Substitutions in a minibinder designed against peptide deformylase

The target was peptide deformylase from Euphyllophyta.

Target sequence: MNRPGSQTDEIGSERIQKIIEDMVKVMRKAPGLALPAAPDWNSLKQIIVLEDTKEYISYAPKDDIKAQDRRPFELLVIINPKLKKKGKKAALFFEGCLSVDGFRAVVERYLEVEVTGLNQSGQPIKIDASGWQARILQHECDHLDGTLYVDKMVPRTFRTVENLDLPLATGCPKLGVRLLS

Starting binder sequence: GRRRERVRLTVRFRDRRGRRRVLRTVGVLVIEELSERFTPYVLLAITRYEGRTEVVLGEMISRDREDEPRSMEARLVDREEGIAVRAEVEIER

The two are predicted to dock like this:
């Protein structure tokens, strides 16, 4: 983990600020997409950008919006995020590859999380997230660790988008919120 | 904009007994050309291997004017069981 002072100076640089601007531009061309920190996998270059607007949310099915507690939030830029769970609730919902609408699988995520890190100005921040926001934060933080959703998926739930409406296999946990033991 | 290219893949992985394996297939590389600095790449292929249907999934963000990837880390997923293993993929156009 990098020292905060050195991270603050580099974060303020023109290069890092332009990288963040490009990430935001790319994210906004694909509404509802969070981008993982990609450009500098060195000690201070783990960056996540995410945003969700009322307009973006309007494209999603209403049952999904309600089930995942999907609410609008302003642009978040988080540098060197550290994520931890809050509480004992989790949720099982389908996830997929953000850039390709080919496959989905059920992934269990904590319902609430805390994410800490540095903001775009290099200052410490703490985000309490729940529902959909918590899910995408966990998804993107996994990417930073080299973990994909298929590494965590519930067996026998992997399917094409065309088959999302098919029932889950016998013995699979039901979609929705549940308590973790 | 989004662009799709058909690509030939050489997929290298270890099977469940730890043996090195290679499979060759055709897949699609999806390219999101939205920025000069960052171009997200997603790799997808569906193939048969030893009597099973396997799915190759990869995701990468190119940076700093890099051209499209020639290789990437991916997963080989057994479609029925939903079990993933790590794979390295060479991409030929």
């Amino acid at each position: 983990m990098n020292r905060p002072g050195s991270q603050t100076d580099e974060i303020g640089s023109e290069r890092i600020q332009k990288i963040i601007e490009d990430m935001v531009k790319v994210m906004r061309k694909a509404p509802g997409l969070a981008l993982p920190a990609a450009p500098d996998w060195n000690s201070l270059k783990q960056i996540i950008v995410l945003e969700d607007t009322k307009e973006y949310i309007s494209y999603a099915p209403k049952d999904d919006i309600k089930a995942q507690d999907r609410r609008p939030f302003e642009l978040l830029v988080i540098i060197n995020p550290k994520l931890k769970k809050k509480g004992k609730k989790a949720a099982l919902f389908f996830e997929g590859c953000l850039s390709v609408d080919g496959f989905r699988a059920v992934v269990e995520r904590y319902l609430e999380v805390e994410v800490t890190g540095l903001n775009q100005s290099g200052q410490p921040i703490k985000i309490d997230a729940s529902g959909w926001q918590a899910r995408i934060l966990q998804h993107e933080c996994d990417h930073l660790d080299g973990t994909l959703y298929v590494d965590k998926m519930v067996p026998r739930t992997f399917r094409t988008v065309e088959n999302l409406d098919l029932p889950l296999a016998t013995g699979c946990p039901k979609l929705g919120v549940r308590l973790l033991s | 904009g989004r662009r799709r290219e058909r690509v030939r893949l050489t997929v290298r992985f270890r099977d469940r007994r730890g043996r090195r394996r290679v499979l060759r297939t055709v897949g699609v590389l999806v390219i999101e050309e939205l920025s000069e600095r960052f171009t997200p790449y997603v790799l997808l292929a569906i193939t048969r291997y030893e009597g099973r249907t396997e799915v190759v999934l990869g995701e990468m963000i190119s940076r700093d004017r890099e051209d499209e990837p020639r290789s990437m880390e991916a997963r080989l997923v057994d479609r029925e069981e939903g079990i993933a293993v790590r794979a390295e993929v060479e991409i030929e156009r």

Binding was never measured; all structures and outcomes described here were predicted by computation.

R63N with G82W greatly weakened predicted binding relative to the starting design, which served as the parent. Binder R63 had hydrogen-bonded to the backbone of target A38 and rested against target P39, while binder G82 lay at the edge of target M153, P155, R156 and F158. The mutant could not be placed reliably on the target, and the effects of shortening one residue and enlarging the other could not be separated.

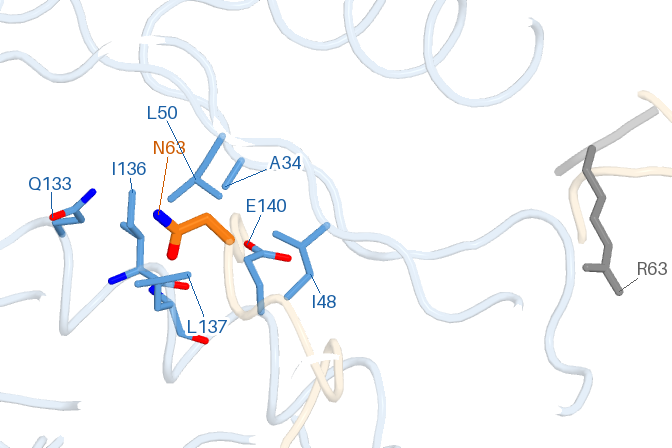
R63N overlaid on the parent's pose, with the old side chain in gray, the new one in orange and target residues, including I48, I136 and E140, in blue. Here and below, any dashes link polar atoms that lie close in one sampled model; a bond that most other predictions lack is treated as absent in the text.

When the binder acquired F38M and V77L, the modelled complex became much less stable. Binder F38 had only grazed target V26, whereas binder V77 sat against target V150 and F158. Both substitutions preserved hydrophobic character, yet no dependable binding mode emerged to show which was responsible.

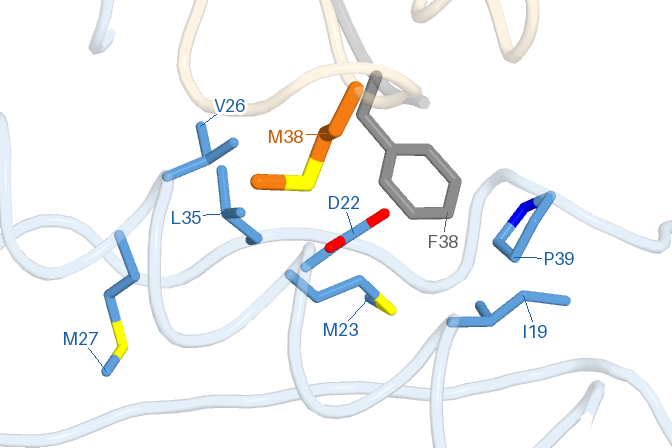
F38M overlaid on the parent's pose, with target residues including M23, V26 and L35.

For G82S, the prediction was much worse binding. In the parent, binder G82 made only glancing contact with the target loop running from M153 to F158. The mutant's position on the target was uncertain, so its contacts offered no explanation.

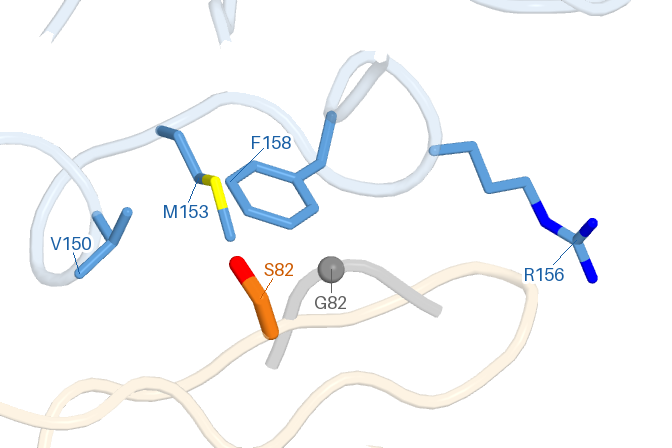
G82S overlaid on the parent's pose, with target V150, M153, R156 and F158.

Once F38V and R75I were made, predicted recognition of the target deteriorated sharply, leaving no well-defined complex. Binder R75 had formed a salt bridge with target D151, hydrogen-bonded to the backbone of target G146 and lain along target L148 and V150. Isoleucine can supply neither polar interaction, a plausible cost, although the smaller side chain at binder position 38, near target V26, may also have mattered.

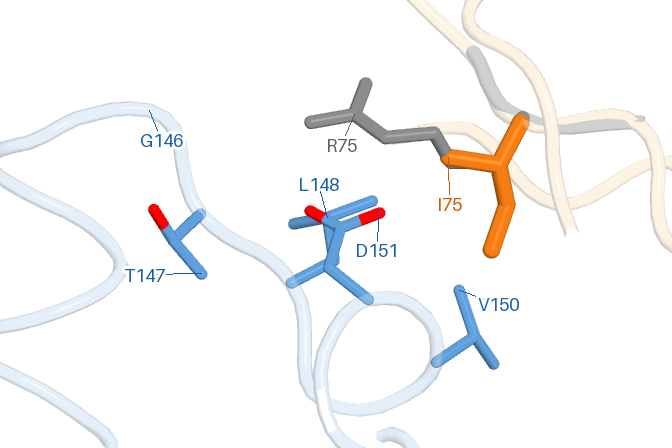
R75I overlaid on the parent's pose, with target G146, T147, L148, V150 and D151.

A84S weakened computed binding to the target. Binder A84 had packed against target V150, and serine instead formed a hydrogen bond to that residue's backbone. Binder F38 also gained a contact with target L35. Neither new interaction compensated, which suggested that a small nonpolar group suited the surface of target V150 better than a hydroxyl.

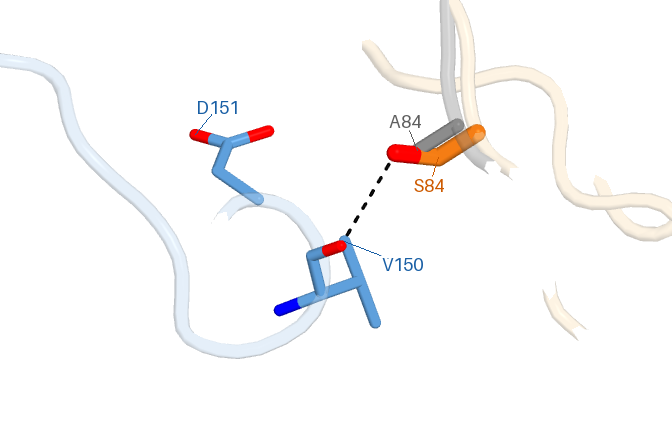
A84S with target V150 and D151.

With A84M in the binder, the complex was predicted to be far less stable, and no reliable arrangement was found. Methionine is nonpolar like alanine but considerably longer. Taken with the serine mutant, this implied that the site against target V150 was sensitive to size as well as polarity.

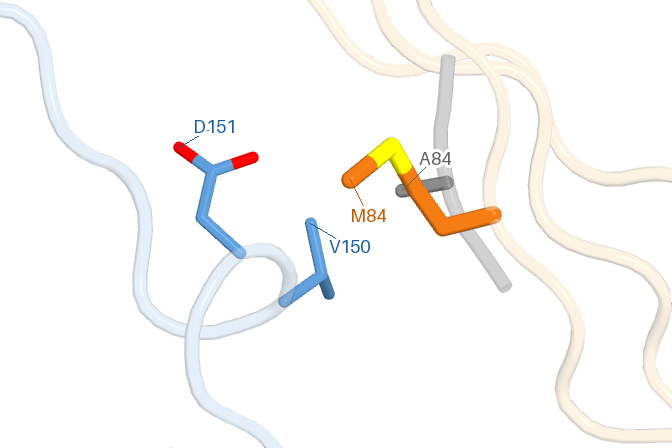
A84M with target V150 and D151.

The expected result of R75N was much poorer binding. This substitution removed the binder's arginine with no accompanying change, and that was enough to leave the binding mode unresolved. Asparagine can form hydrogen bonds, but it is uncharged and was probably too short to reach both target D151 and the backbone of target G146.

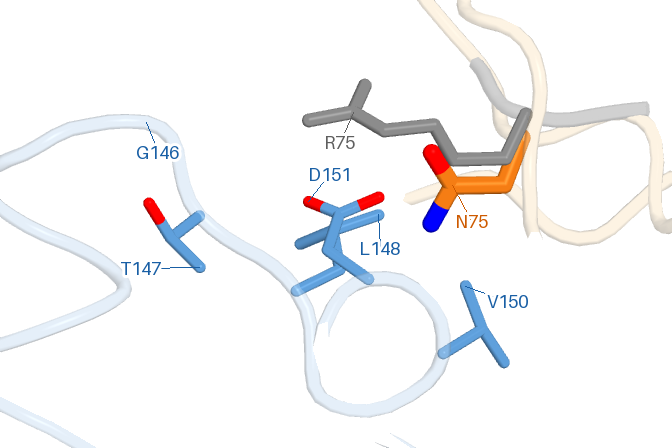
R75N overlaid on the parent's pose, with target G146, T147, L148, V150 and D151.

When V77I was made, predicted recognition of the target improved greatly. Binder I77 contacted the same target residues as valine had, V150 and F158. Its extra carbon probably filled this hydrophobic site more fully while preserving the β-branching that suits a strand. Leucine lacks that branching, though the earlier V77L had been tested only alongside F38M. The V77I mutant became the parent.

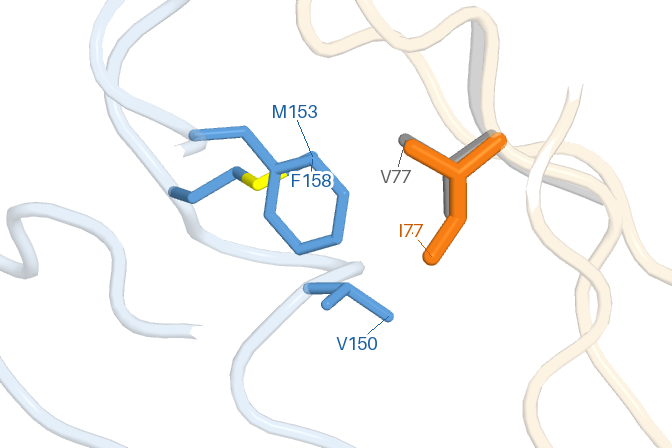
V77I with target V150, M153 and F158.

D64W with R75H severely weakened modelled binding, and the mutant had no trustworthy placement. Binder D64, in a loop, had made no consistent contact with the target. Histidine is shorter than arginine and mostly neutral, so loss of the salt bridge to target D151 was a likely cause, in keeping with R75N, but a cost from the tryptophan could not be excluded.

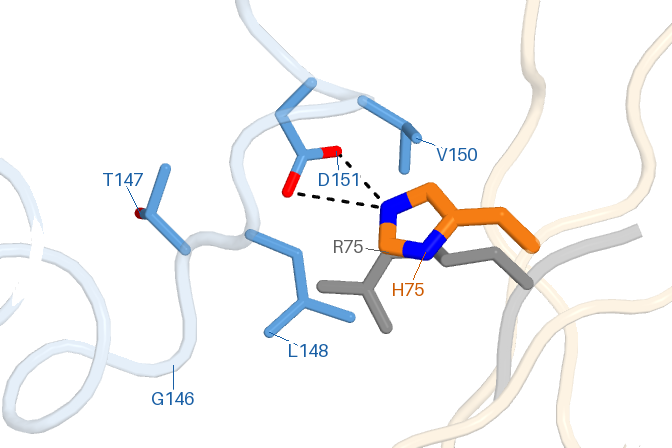
R75H with target G146, T147, L148, V150 and D151.

When the parent carrying I77 acquired G82S, the computed complex became much less stable. Binder G82 had still only skimmed target M153, P155, R156 and F158. As before, the serine mutant could not be positioned with confidence, and the cause remained unclear.

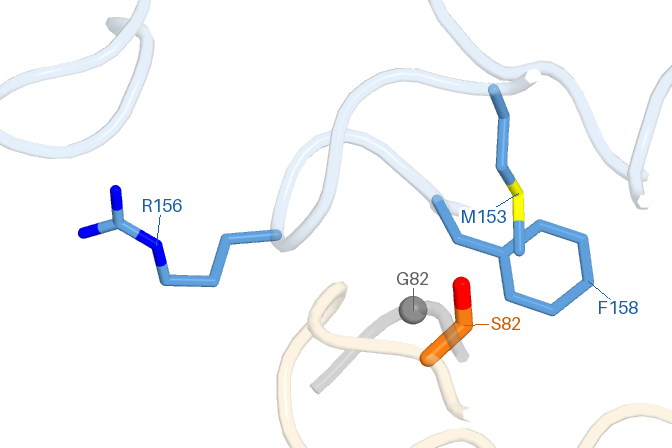
G82S overlaid on the parent's pose, with target M153, R156 and F158.

For I61S with I83L, the prediction was far worse binding. Binder I61 had lightly touched target P36, and serine kept no lasting contact there. At binder position 83, a marginal contact with target M153 gave way to firmer packing against target P155. These modest changes did not account for so large a loss, and showed that an added contact need not mean a better design.

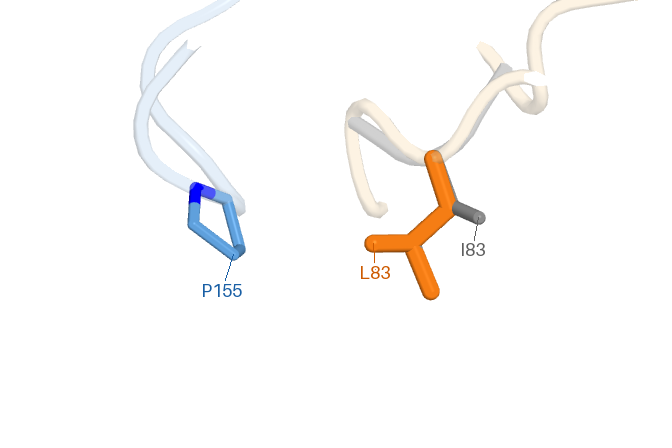
I83L with target P155.

Once R63L and R79Y were introduced, predicted recognition improved. Binder R63 lay against target W41 in this parent, whereas leucine packed against target P39. Binder R79, in a loop, had only brushed target F103, F158 and T160, while tyrosine settled against target F103, F158 and R159. Elsewhere, binder R37 lost its contact with target K18. An aromatic ring plausibly suited the two phenylalanines, as leucine did the proline, but neither substitution was tested alone. Both were carried forward.

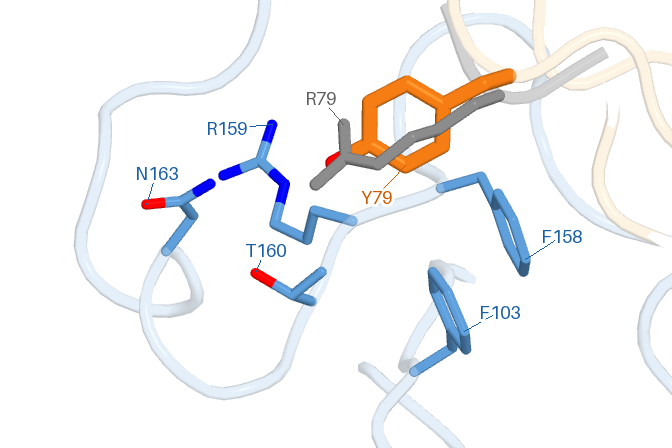
R79Y with target F103, F158, R159, T160 and N163.

R75Y with Y79D greatly weakened predicted binding and left the complex poorly defined. Tyrosine could not reproduce the salt bridge from binder R75 to target D151, and aspartate put a small charged group where binder Y79 had met target F103 and F158. Either change could have been costly.

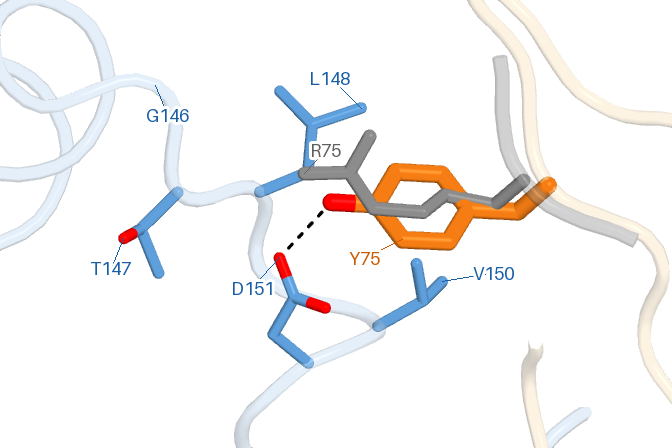
R75Y with target G146, T147, L148, V150 and D151.

With A84S added to the parent carrying L63, I77 and Y79, the modelled complex was far less stable. The binder adopted a different orientation, in which S84 had no persistent target contact to replace the packing of alanine against target V150. Serine was thus disfavored at this position in both backgrounds tested.

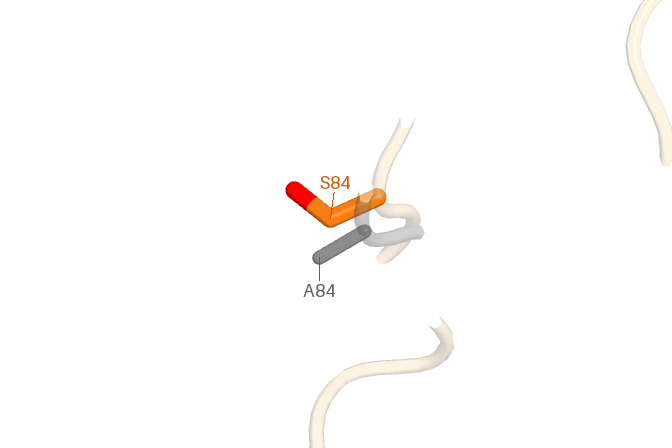
A84S with the parent overlaid on the mutant's pose and no target residues drawn.

The expected result of G82S in this same parent was better binding. Where glycine had made only faint contact, binder S82 packed against target M153, P155, R156 and F158 and hydrogen-bonded to the backbone of target R156, T157 and F158. Binder R37 also regained its contact with target K18. The same substitution had been strongly unfavorable twice, and only R63L and R79Y distinguished this parent from that of the second attempt. Binder Y79 may have steadied the binder against the target loop enough for serine to find its partners, although this was not tested directly. The mutant became the parent.

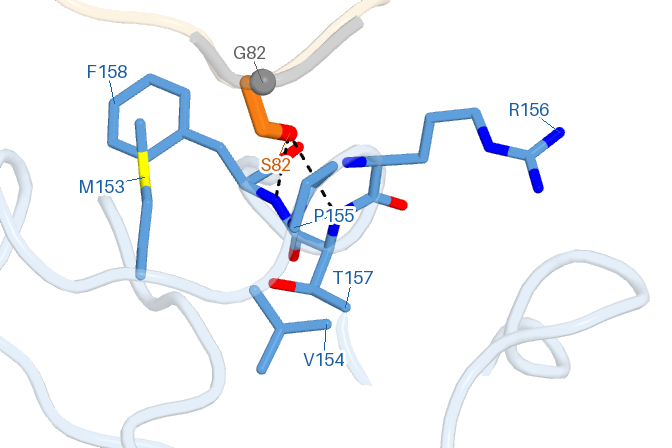
G82S with target M153, V154, P155, R156, T157 and F158.

When E59F was made, computed recognition of the target deteriorated markedly. Binder E59 had hydrogen-bonded to target H143 and lain against target C97, but phenylalanine held no stable contact. The binder shifted, and its L34, S35 and R37 lost their packing against target K29, D22 and K18, respectively. The glutamate therefore appeared to be a polar anchor that a bulky nonpolar ring could not replace.

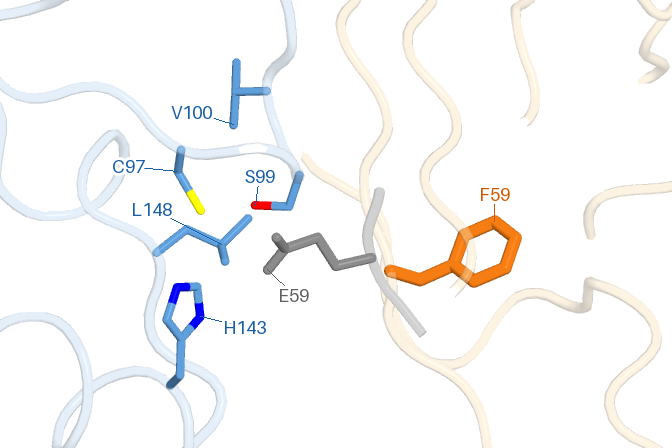
E59F with target C97, S99, V100, H143 and L148.

I83F strongly weakened predicted binding. Binder I83 had scarcely reached target M153, and phenylalanine made no sustained contact in a complex that was now arranged differently. So slight an original contact did not explain the result; the isoleucine may instead have supported the strand that presents binder S82 and A84.

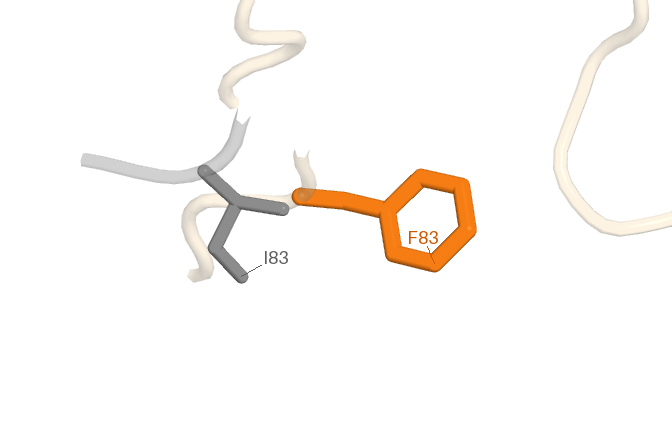
I83F with the parent overlaid on the mutant's pose and no target residues drawn.

When the binder acquired I46Q, the complex was predicted to be about as stable as before. Binder I46 had packed against target F103, which glutamine only grazed, and binder L44 also lost its packing there. These contacts seemed dispensable in this parent, perhaps because binder Y79 also covered target F103. The substitution was not retained.

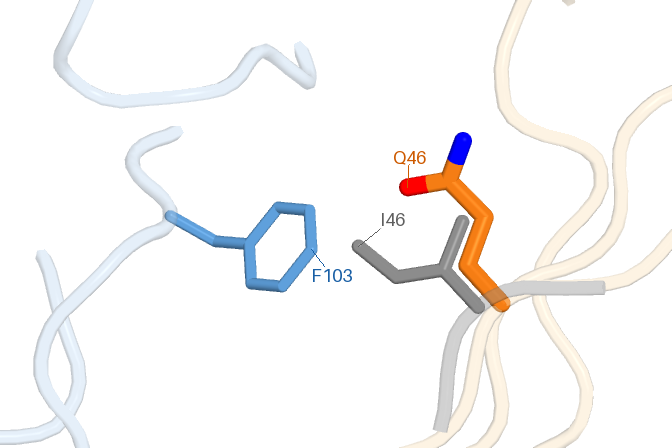
I46Q with target F103.

The best design overall carried R63L, V77I, R79Y and G82S. It was predicted to bind far better than the starting design, and its interface was modelled with confidence.

Final binder sequence: GRRRERVRLTVRFRDRRGRRRVLRTVGVLVIEELSERFTPYVLLAITRYEGRTEVVLGEMISLDREDEPRSMEARLIDYEESIAVRAEVEIER

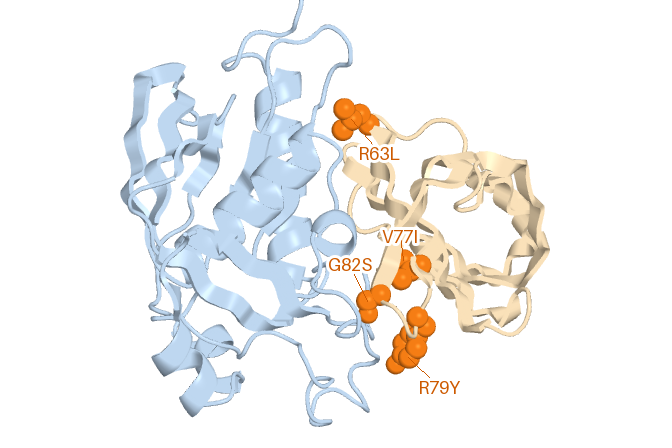
The whole final complex, with the target in pale blue, the binder in pale orange and the side chains that differ from the start as orange spheres.

Taken together, the predictions favored a binder closely fitted to the target segment from G146 to T160. They favored arginine at binder position 75, with the length and charge to engage target D151 and the backbone of target G146. Isoleucine was preferred to valine at binder position 77, against target V150 and F158, and alanine to serine or methionine at position 84, against target V150. Tyrosine at binder position 79, beside target F103 and F158, and leucine at position 63, on target P39, were favored as a pair. Serine at binder position 82, bonding to the backbone of the target loop, helped only once that pair was present.

Outside this segment, the predictions favored keeping binder E59 as a hydrogen-bonding partner for target H143. The final model also placed binder L34, S35, R37 and F38 along the target helix from K18 to K29, with salt bridges from binder R37 to target D22 and from binder D64 to target R15, though none of these positions was varied alone. Binder position 46 tolerated glutamine.

The predictions argued against replacing binder R75, adding bulk or polarity at position 84, or placing phenylalanine at position 59 or 83. They also cautioned against judging a substitution from a single parent, since the same serine at position 82 could disrupt the modelled complex or reinforce it, depending on the rest of the binder.